The target was a signal transducing protein from Bacillota.

Target sequence: MWTVVYIAQSRQEMEKIEKALCEQGVLVKIKKIGKNNDDNGLYEILVPKSEVDDAYIILTSITF

Starting nanobody sequence: DVQLVESGGGLVQPGGSLRLSCAASGFTSSIDIMGWFRQAPGKEREFIGAINLIVGFTFYAVSEWGRFTISRDNSKNTLYLQMNSLRPEDTAVYYCAALLPTSDDEDEAYWYWGQGTLVTVSS

Computed backbone of the complex, before any changes:
């Protein structure tokens, strides 16, 4: 089961986050949020619920 | 009976502060993620930041670093957005959103959106 741990607003941001998670062995799924006006161009970064704690440790290292 | 209700928007001077609130009610499923988005006139909706309610971790769009703070009350049914050092460029409709649980193997996530609250930053 997958859960969202971050929302990226650009391909560059999504790629940075994906790389950081993958380098630490966290499984990553990327979903582009829809094409319409409400969800325009966002990327959801998902990890398995069992890996959420590890993912957030990694995310904290990137953003601070 | 599912509702996200934003409040706290209004007119504020440049350099000022404003706190937005989002009250969630009527959800029968657990909510994993709650967050804030905004949409300025003529622009695309922009992600500000969110909290993962499972772990309690907050994360922010890189461009909003340091001026905005997301928090929640102890009941976990009210989300706040504290906005400091406001600029005219922050003028937008601010939306609260909740990511509803999806079944395994879903290729699309979906968001439940509030109605939005207008923030105007102007002299």

All structures, and every verdict on whether binding rose, fell or held steady, were computed rather than measured.

The first mutant of the binder was D104Y/A109I, both in CDR3. D104 had rested against target M1, while A109 grazed target K31 and E44. The pair appeared to have no effect on predicted binding, so the starting design remained the parent. Y104 lay against target W2 and made a backbone hydrogen bond to target K29, and I109 packed against K31 and E44. These added contacts brought no evident benefit.

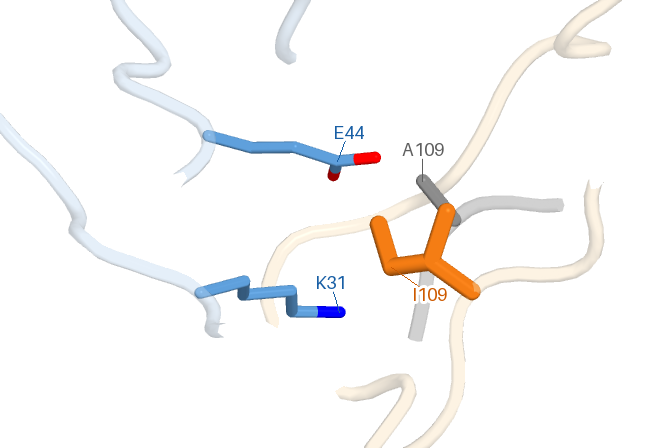
Binder A109I beside target K31 and E44, with the old side chain gray, the new one orange and target residues blue. Each close-up shows one of several predicted models, with close polar atoms joined by dashes; the text follows the consensus of the predictions, so the two can differ.

In D107L/A109F, the old aspartate had brushed target K31, and the alanine K31 and E44. The substitutions left the modelled binder about as sticky as the parent. L107 settled against target W2 and K29, and F109 against target V4 and L46. Extra hydrophobic contact from CDR3 was apparently not enough to help.

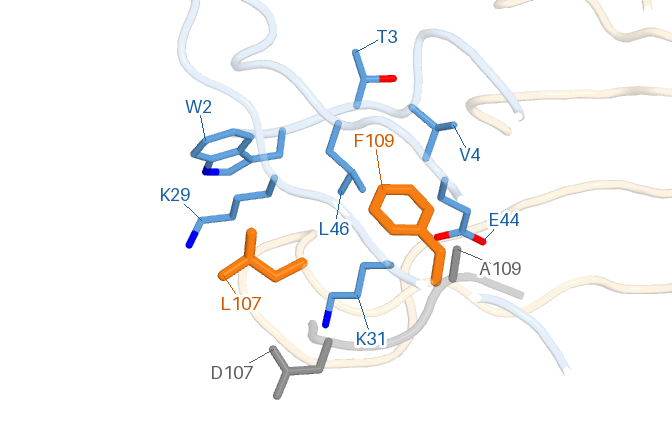
Binder D107L/A109F with target W2, V4, K29, K31, E44 and L46.

D32L/D104E replaced a CDR1 aspartate that hydrogen-bonded to target T3 and the CDR3 aspartate next to target M1. This mutant showed essentially unchanged predicted binding. The binder shifted on the target and neither new residue held a lasting contact, suggesting that the original contacts were dispensable.

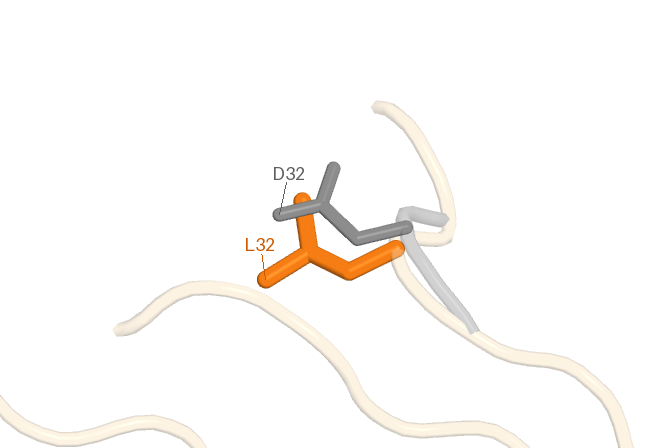
Binder D32L, with the old binder laid onto the new pose and no target residue near enough to draw.

F59I/L99V trimmed two hydrophobic side chains: F59 in CDR2 had covered target V5 and Y6, and L99 in CDR3 had met target V4. Our model estimated that binding stayed about the same. In a shifted pose, I59 reached target V4, V5 and Y6, V99 only skimmed target E44, and binder T102 and S103 hydrogen-bonded to target K31. The rearrangement may have offset the lost bulk.

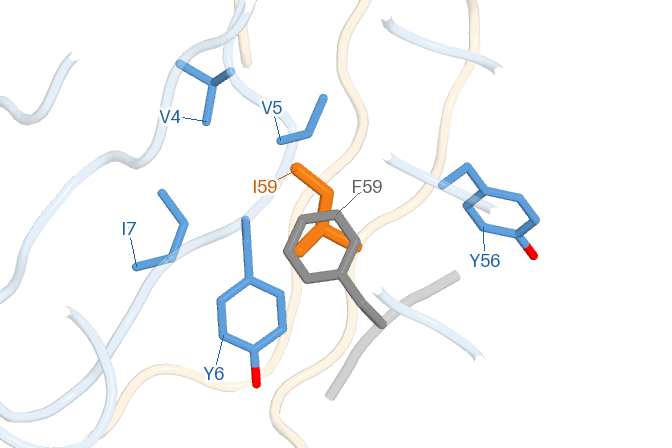
Binder F59I with target V4, V5, Y6, I7 and Y56.

S103P/W111Y changed a CDR3 serine with no stable partner and a tryptophan that leaned on target I7 and hydrogen-bonded to target E44. The pair appeared to improve predicted binding and became the parent. The binder repositioned, with Y111 keeping the bond to E44 while packing against it and target I33. Binder T102 and the P103 backbone bonded to target K31, the D104 backbone to target K29, and D107 paired backbone to backbone with target K32. Proline may have stiffened the loop in a shape suited to this strand, although neither substitution was tested alone.

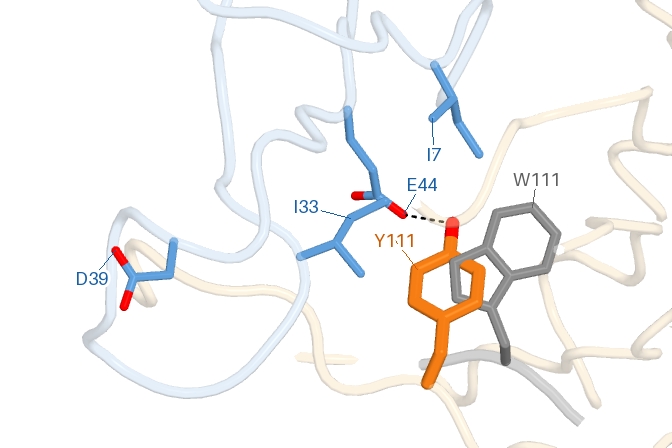
Binder W111Y with target I7, I33, D39 and E44.

F59W enlarged the CDR2 ring that now lay across target V5, Y6 and I7. It rendered the binder less sticky in the prediction and was dropped. The mutant could not be placed reliably on the target, so its contacts were unknown; the indole may have been too large for the space.

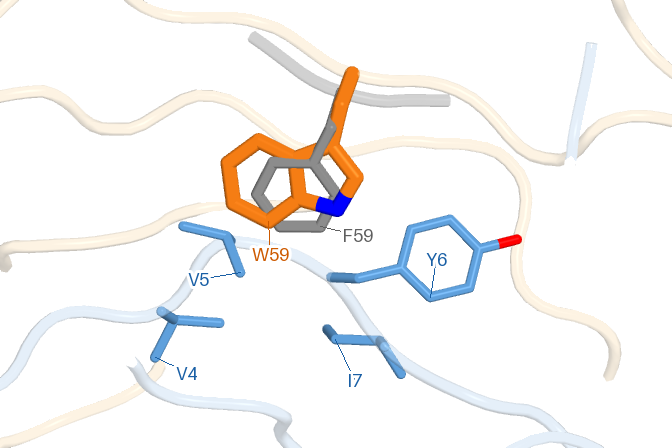
Binder F59W laid onto the parent's pose, with target V4, V5, Y6 and I7.

N52Y/F59Y altered the same ring along with N52, which hydrogen-bonded to target T3 and the backbone of target V4. The mutant showed much poorer predicted binding. No dependable pose emerged. Tyrosine probably could not reproduce the short-range bonds of the asparagine amide, and a hydroxyl at 59 may have been hard to bury, but the two effects could not be separated.

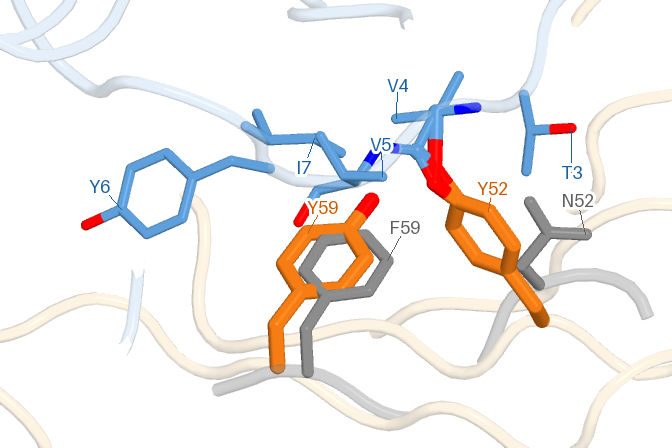
Binder N52Y/F59Y with target T3, V4, V5, Y6 and I7.

F59I/P103Y removed the ring over target V5, Y6 and I7 and the proline whose backbone bonded to target K31. Our model estimated that this greatly diminished binding. Again the binder's placement was uncertain. Because I59 had been tolerated alongside L99V in the starting design, either losing the proline was costly or the newer pose relied more on phenylalanine.

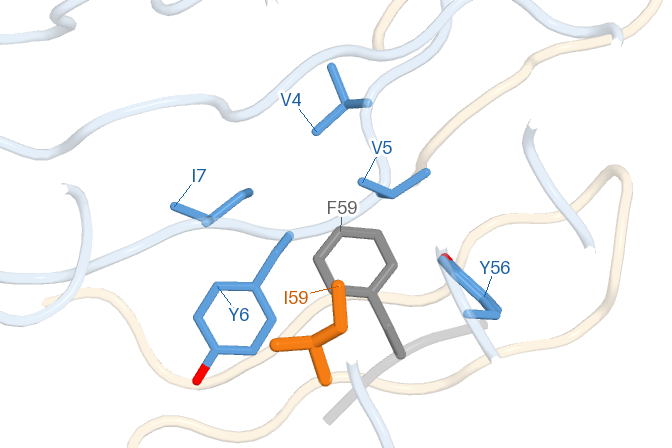
Binder F59I near target V4, V5, Y6, I7 and Y56.

A109S added a hydroxyl to a residue that touched target E44 and paired with the backbones of target K32 and G34. It appeared to leave computed binding much as it was, and the parent kept alanine. S109 preserved the backbone pairing and hydrogen-bonded to E44. That bond perhaps only repaid the cost of stripping water from the two polar groups.

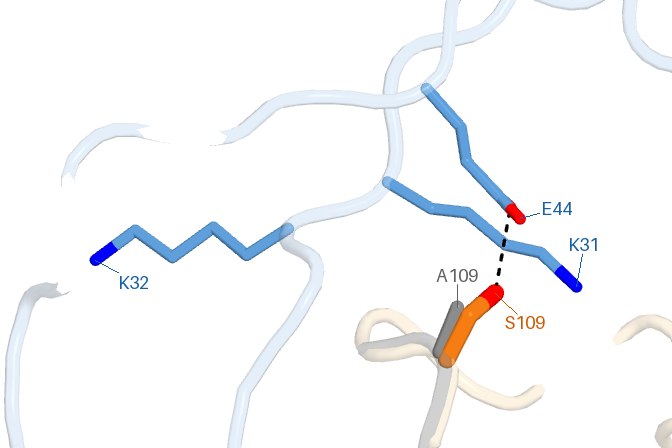
Binder A109S with target K31, K32 and E44.

L99R replaced a leucine that, in this pose, made only glancing contact with target E44. It rendered the modelled binder stickier and was carried forward. R99 formed a salt bridge with E44 and packed against both it and target V4. Arginine's long aliphatic stem and charged tip likely suited this mixed patch well enough to outweigh the nearby positive charge of target K31.

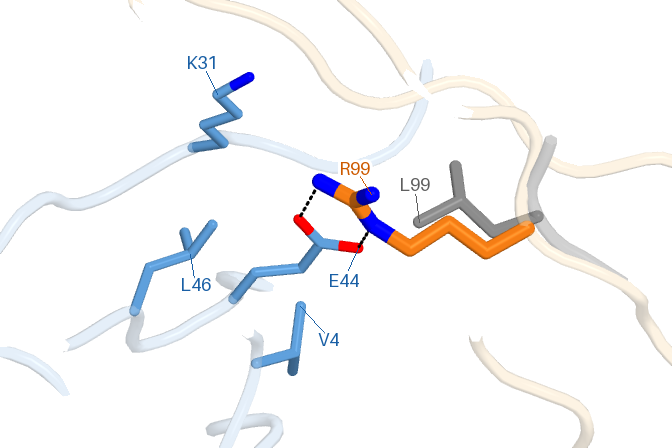
Binder L99R with target V4, K31, E44 and L46.

In T102Y/A109M, the threonine had hydrogen-bonded to target K31, and the alanine had nestled against target K31 and E44 while pairing with the K32 and G34 backbones. The mutant showed poorer predicted binding. Y102 found no steady partner, M109 scarcely reached K31, and binder P103 and D104 lost their backbone bonds. The larger side chains probably pried CDR3 from the strand.

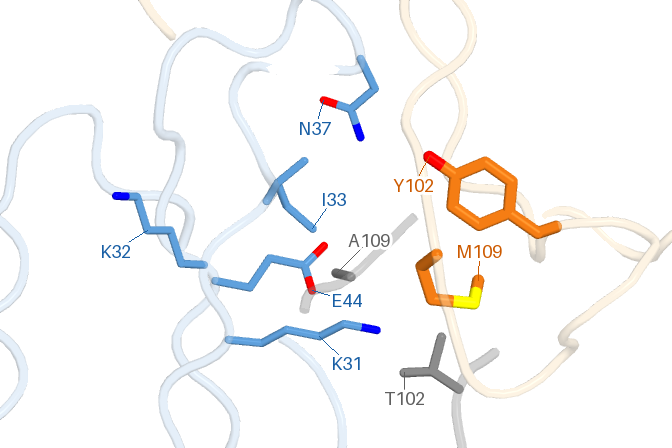
Binder T102Y/A109M with target K31, K32, I33, N37 and E44.

D104P/D105G replaced adjacent aspartates. D104 had lain against target W2 with its backbone bonded to target K29, which D105 just brushed. Our model estimated that the pair diminished binding. Neither new residue stayed in contact, and binder T102, P103 and D107 lost their bonds to target K31 and K32. Proline restricts the backbone and glycine loosens it, so either could have reshaped the loop.

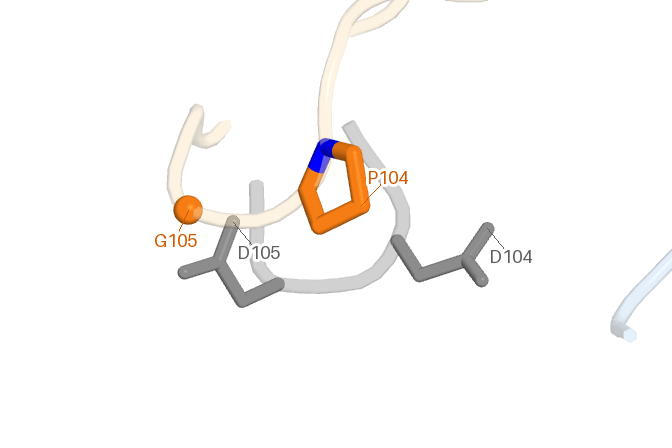
Binder D104P/D105G, with the old binder laid onto the new pose and no target residue within drawing range.

F59L/R99H changed the ring on target V5, Y6 and I7 and the arginine bridging to target E44. It appeared to impair predicted binding severely. L59 kept V5 and Y6 but lost I7, H99 hardly met E44, and binder V62 lost its backbone bond to Y6. Histidine, short and mostly uncharged, was likely a poor stand-in for arginine, though the reduced packing at 59 could also have mattered.

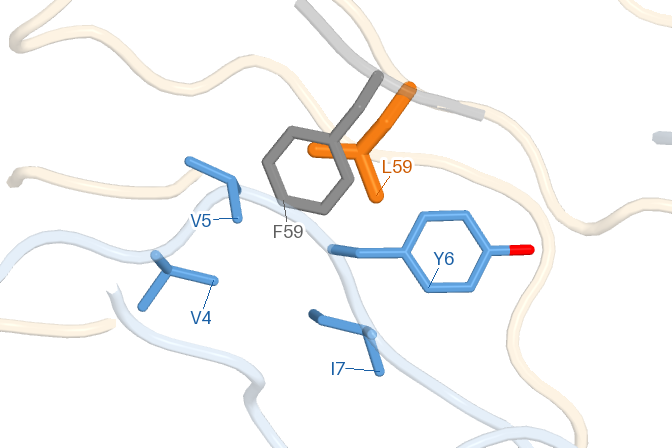
Binder F59L with target V4, V5, Y6 and I7.

I33Y/E108Q involved the binder's own I33, in CDR1 against target V4, and E108, which skirted target K31, K32, G34 and K35. The substitutions made the binder less sticky in the model. Y33 touched target V4 and I7, while binder F59 lost I7 and picked up target L59; Q108 stayed peripheral. Tyrosine may have crowded F59 aside, or removing a negative charge may have weakened attraction to the lysines.

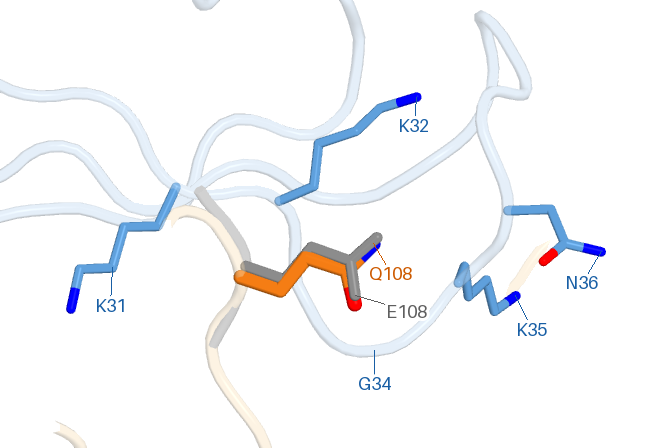
Binder E108Q with target K31, K32, G34, K35 and N36.

T58P/A109T changed a CDR2 threonine without a regular target contact and the alanine paired with target K32 and G34. This mutant showed weaker computed binding. P58 made no lasting contact either. T109 hydrogen-bonded to target K31 but gave up the backbone pairing, and bonds from binder V62, T102 and P103 disappeared. A branched residue may have fitted poorly where serine had been tolerated, and proline may have distorted CDR2.

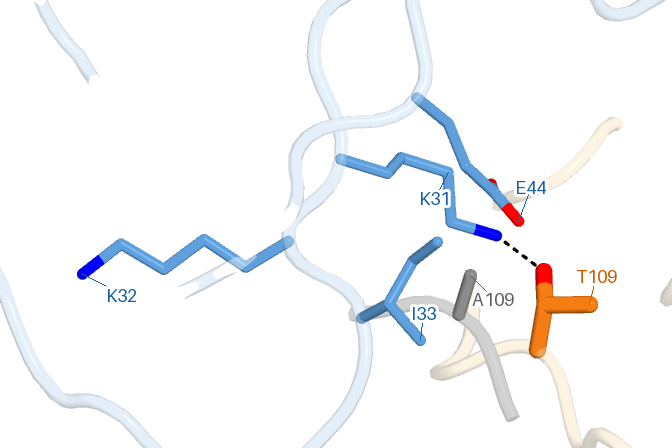
Binder A109T with target K31, K32, I33 and E44.

R99K/Y111F altered two partners of target E44: the salt-bridging arginine, also against target V4, and the hydrogen-bonding tyrosine, also against target I33. Our model estimated a large drop in binding. K99 retained the salt bridge but lost V4, while F111 lay against target I7 and I33 with no bond to E44. A positive charge alone thus seemed insufficient; arginine's shape, the tyrosine hydroxyl or both probably counted.

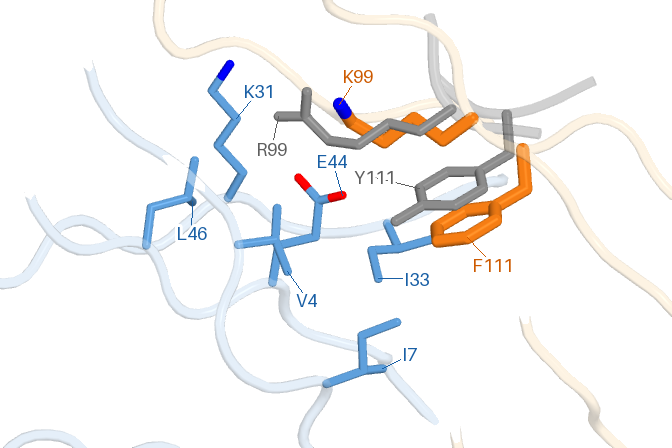
Binder R99K/Y111F with target V4, I7, K31, I33, E44 and L46.

R99E/D107Q reversed the charge facing target E44 and neutralized the aspartate whose backbone paired with target K32. The pair appeared to impair modelled binding. Q107 kept the backbone bond, whereas E99 lost the salt bridge and the packing against target V4, leaving two carboxylates close together. Position 99 was the likelier cause, though the contacts did not explain why this mutant suffered less than the one carrying lysine.

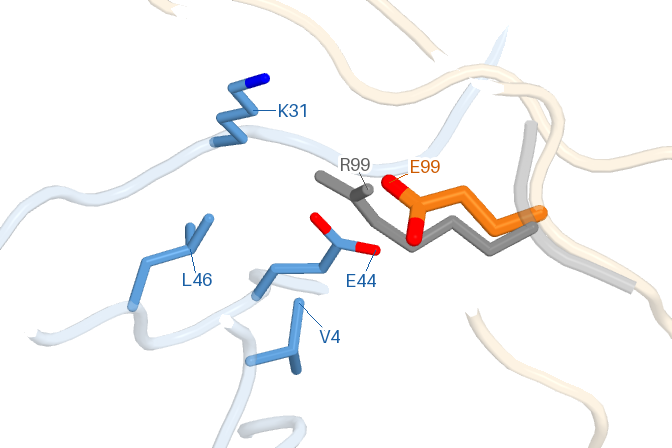
Binder R99E with target V4, K31, E44 and L46.

I33L/F57V exchanged the CDR1 isoleucine on target V4 and a CDR2 phenylalanine on target V5 and Y56. It rendered the binder stickier in the prediction, and both substitutions were kept. L33 still met V4, and V57 touched only Y56. Farther away, the binder's T102 backbone gained a bond to target K31, and A109 reached target I33. The pair may have let the binder seat more comfortably, but the local contacts offered no clear explanation.

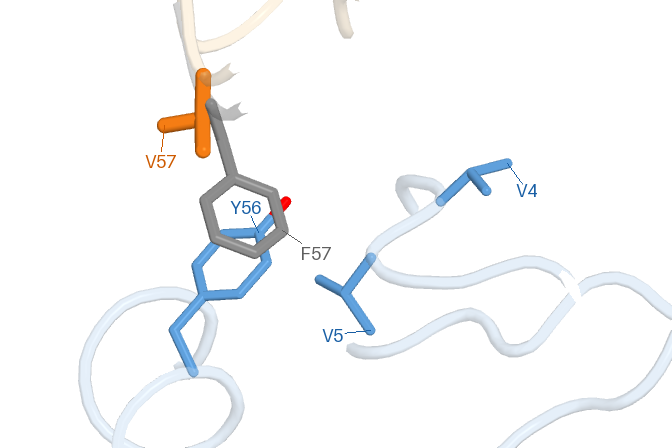
Binder F57V with target V4, V5 and Y56.

The best design overall was I33L/F57V/L99R/S103P/W111Y. Its predicted binding was far better than the starting design's, with moderate confidence in the modelled interface.

Final sequence: DVQLVESGGGLVQPGGSLRLSCAASGFTSSIDLMGWFRQAPGKEREFIGAINLIVGVTFYAVSEWGRFTISRDNSKNTLYLQMNSLRPEDTAVYYCAARLPTPDDEDEAYYYWGQGTLVTVSS

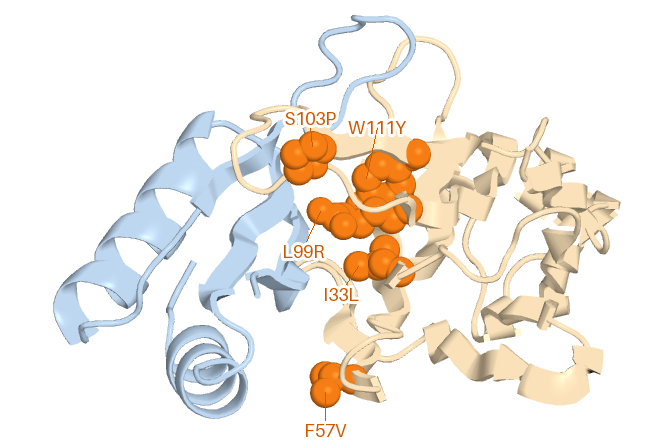
The whole final complex, with the target pale blue, the binder pale orange and side chains that differ from the start as orange spheres.

For this target, the predictions favored a CDR3 lying along target K29 to K32, held largely by backbone hydrogen bonds. That arrangement went with binder T102, P103 and D104 and a small alanine or serine at 109. Target E44 was best served by binder R99, which also reached target V4, together with the hydroxyl-bearing ring of Y111.

Along target T3 to I7, the predictions favored binder N52 for hydrogen bonding, phenylalanine at 59 and an aliphatic residue at 33, best as leucine paired with valine at 57 against target Y56. They disfavored tryptophan at 59. On the less direct evidence of double mutants, they also argued against tyrosine at 33, 52 or 102, replacing R99, proline at 58, proline and glycine at 104 and 105, and bulky or branched residues at 109 once CDR3 had paired with the strand.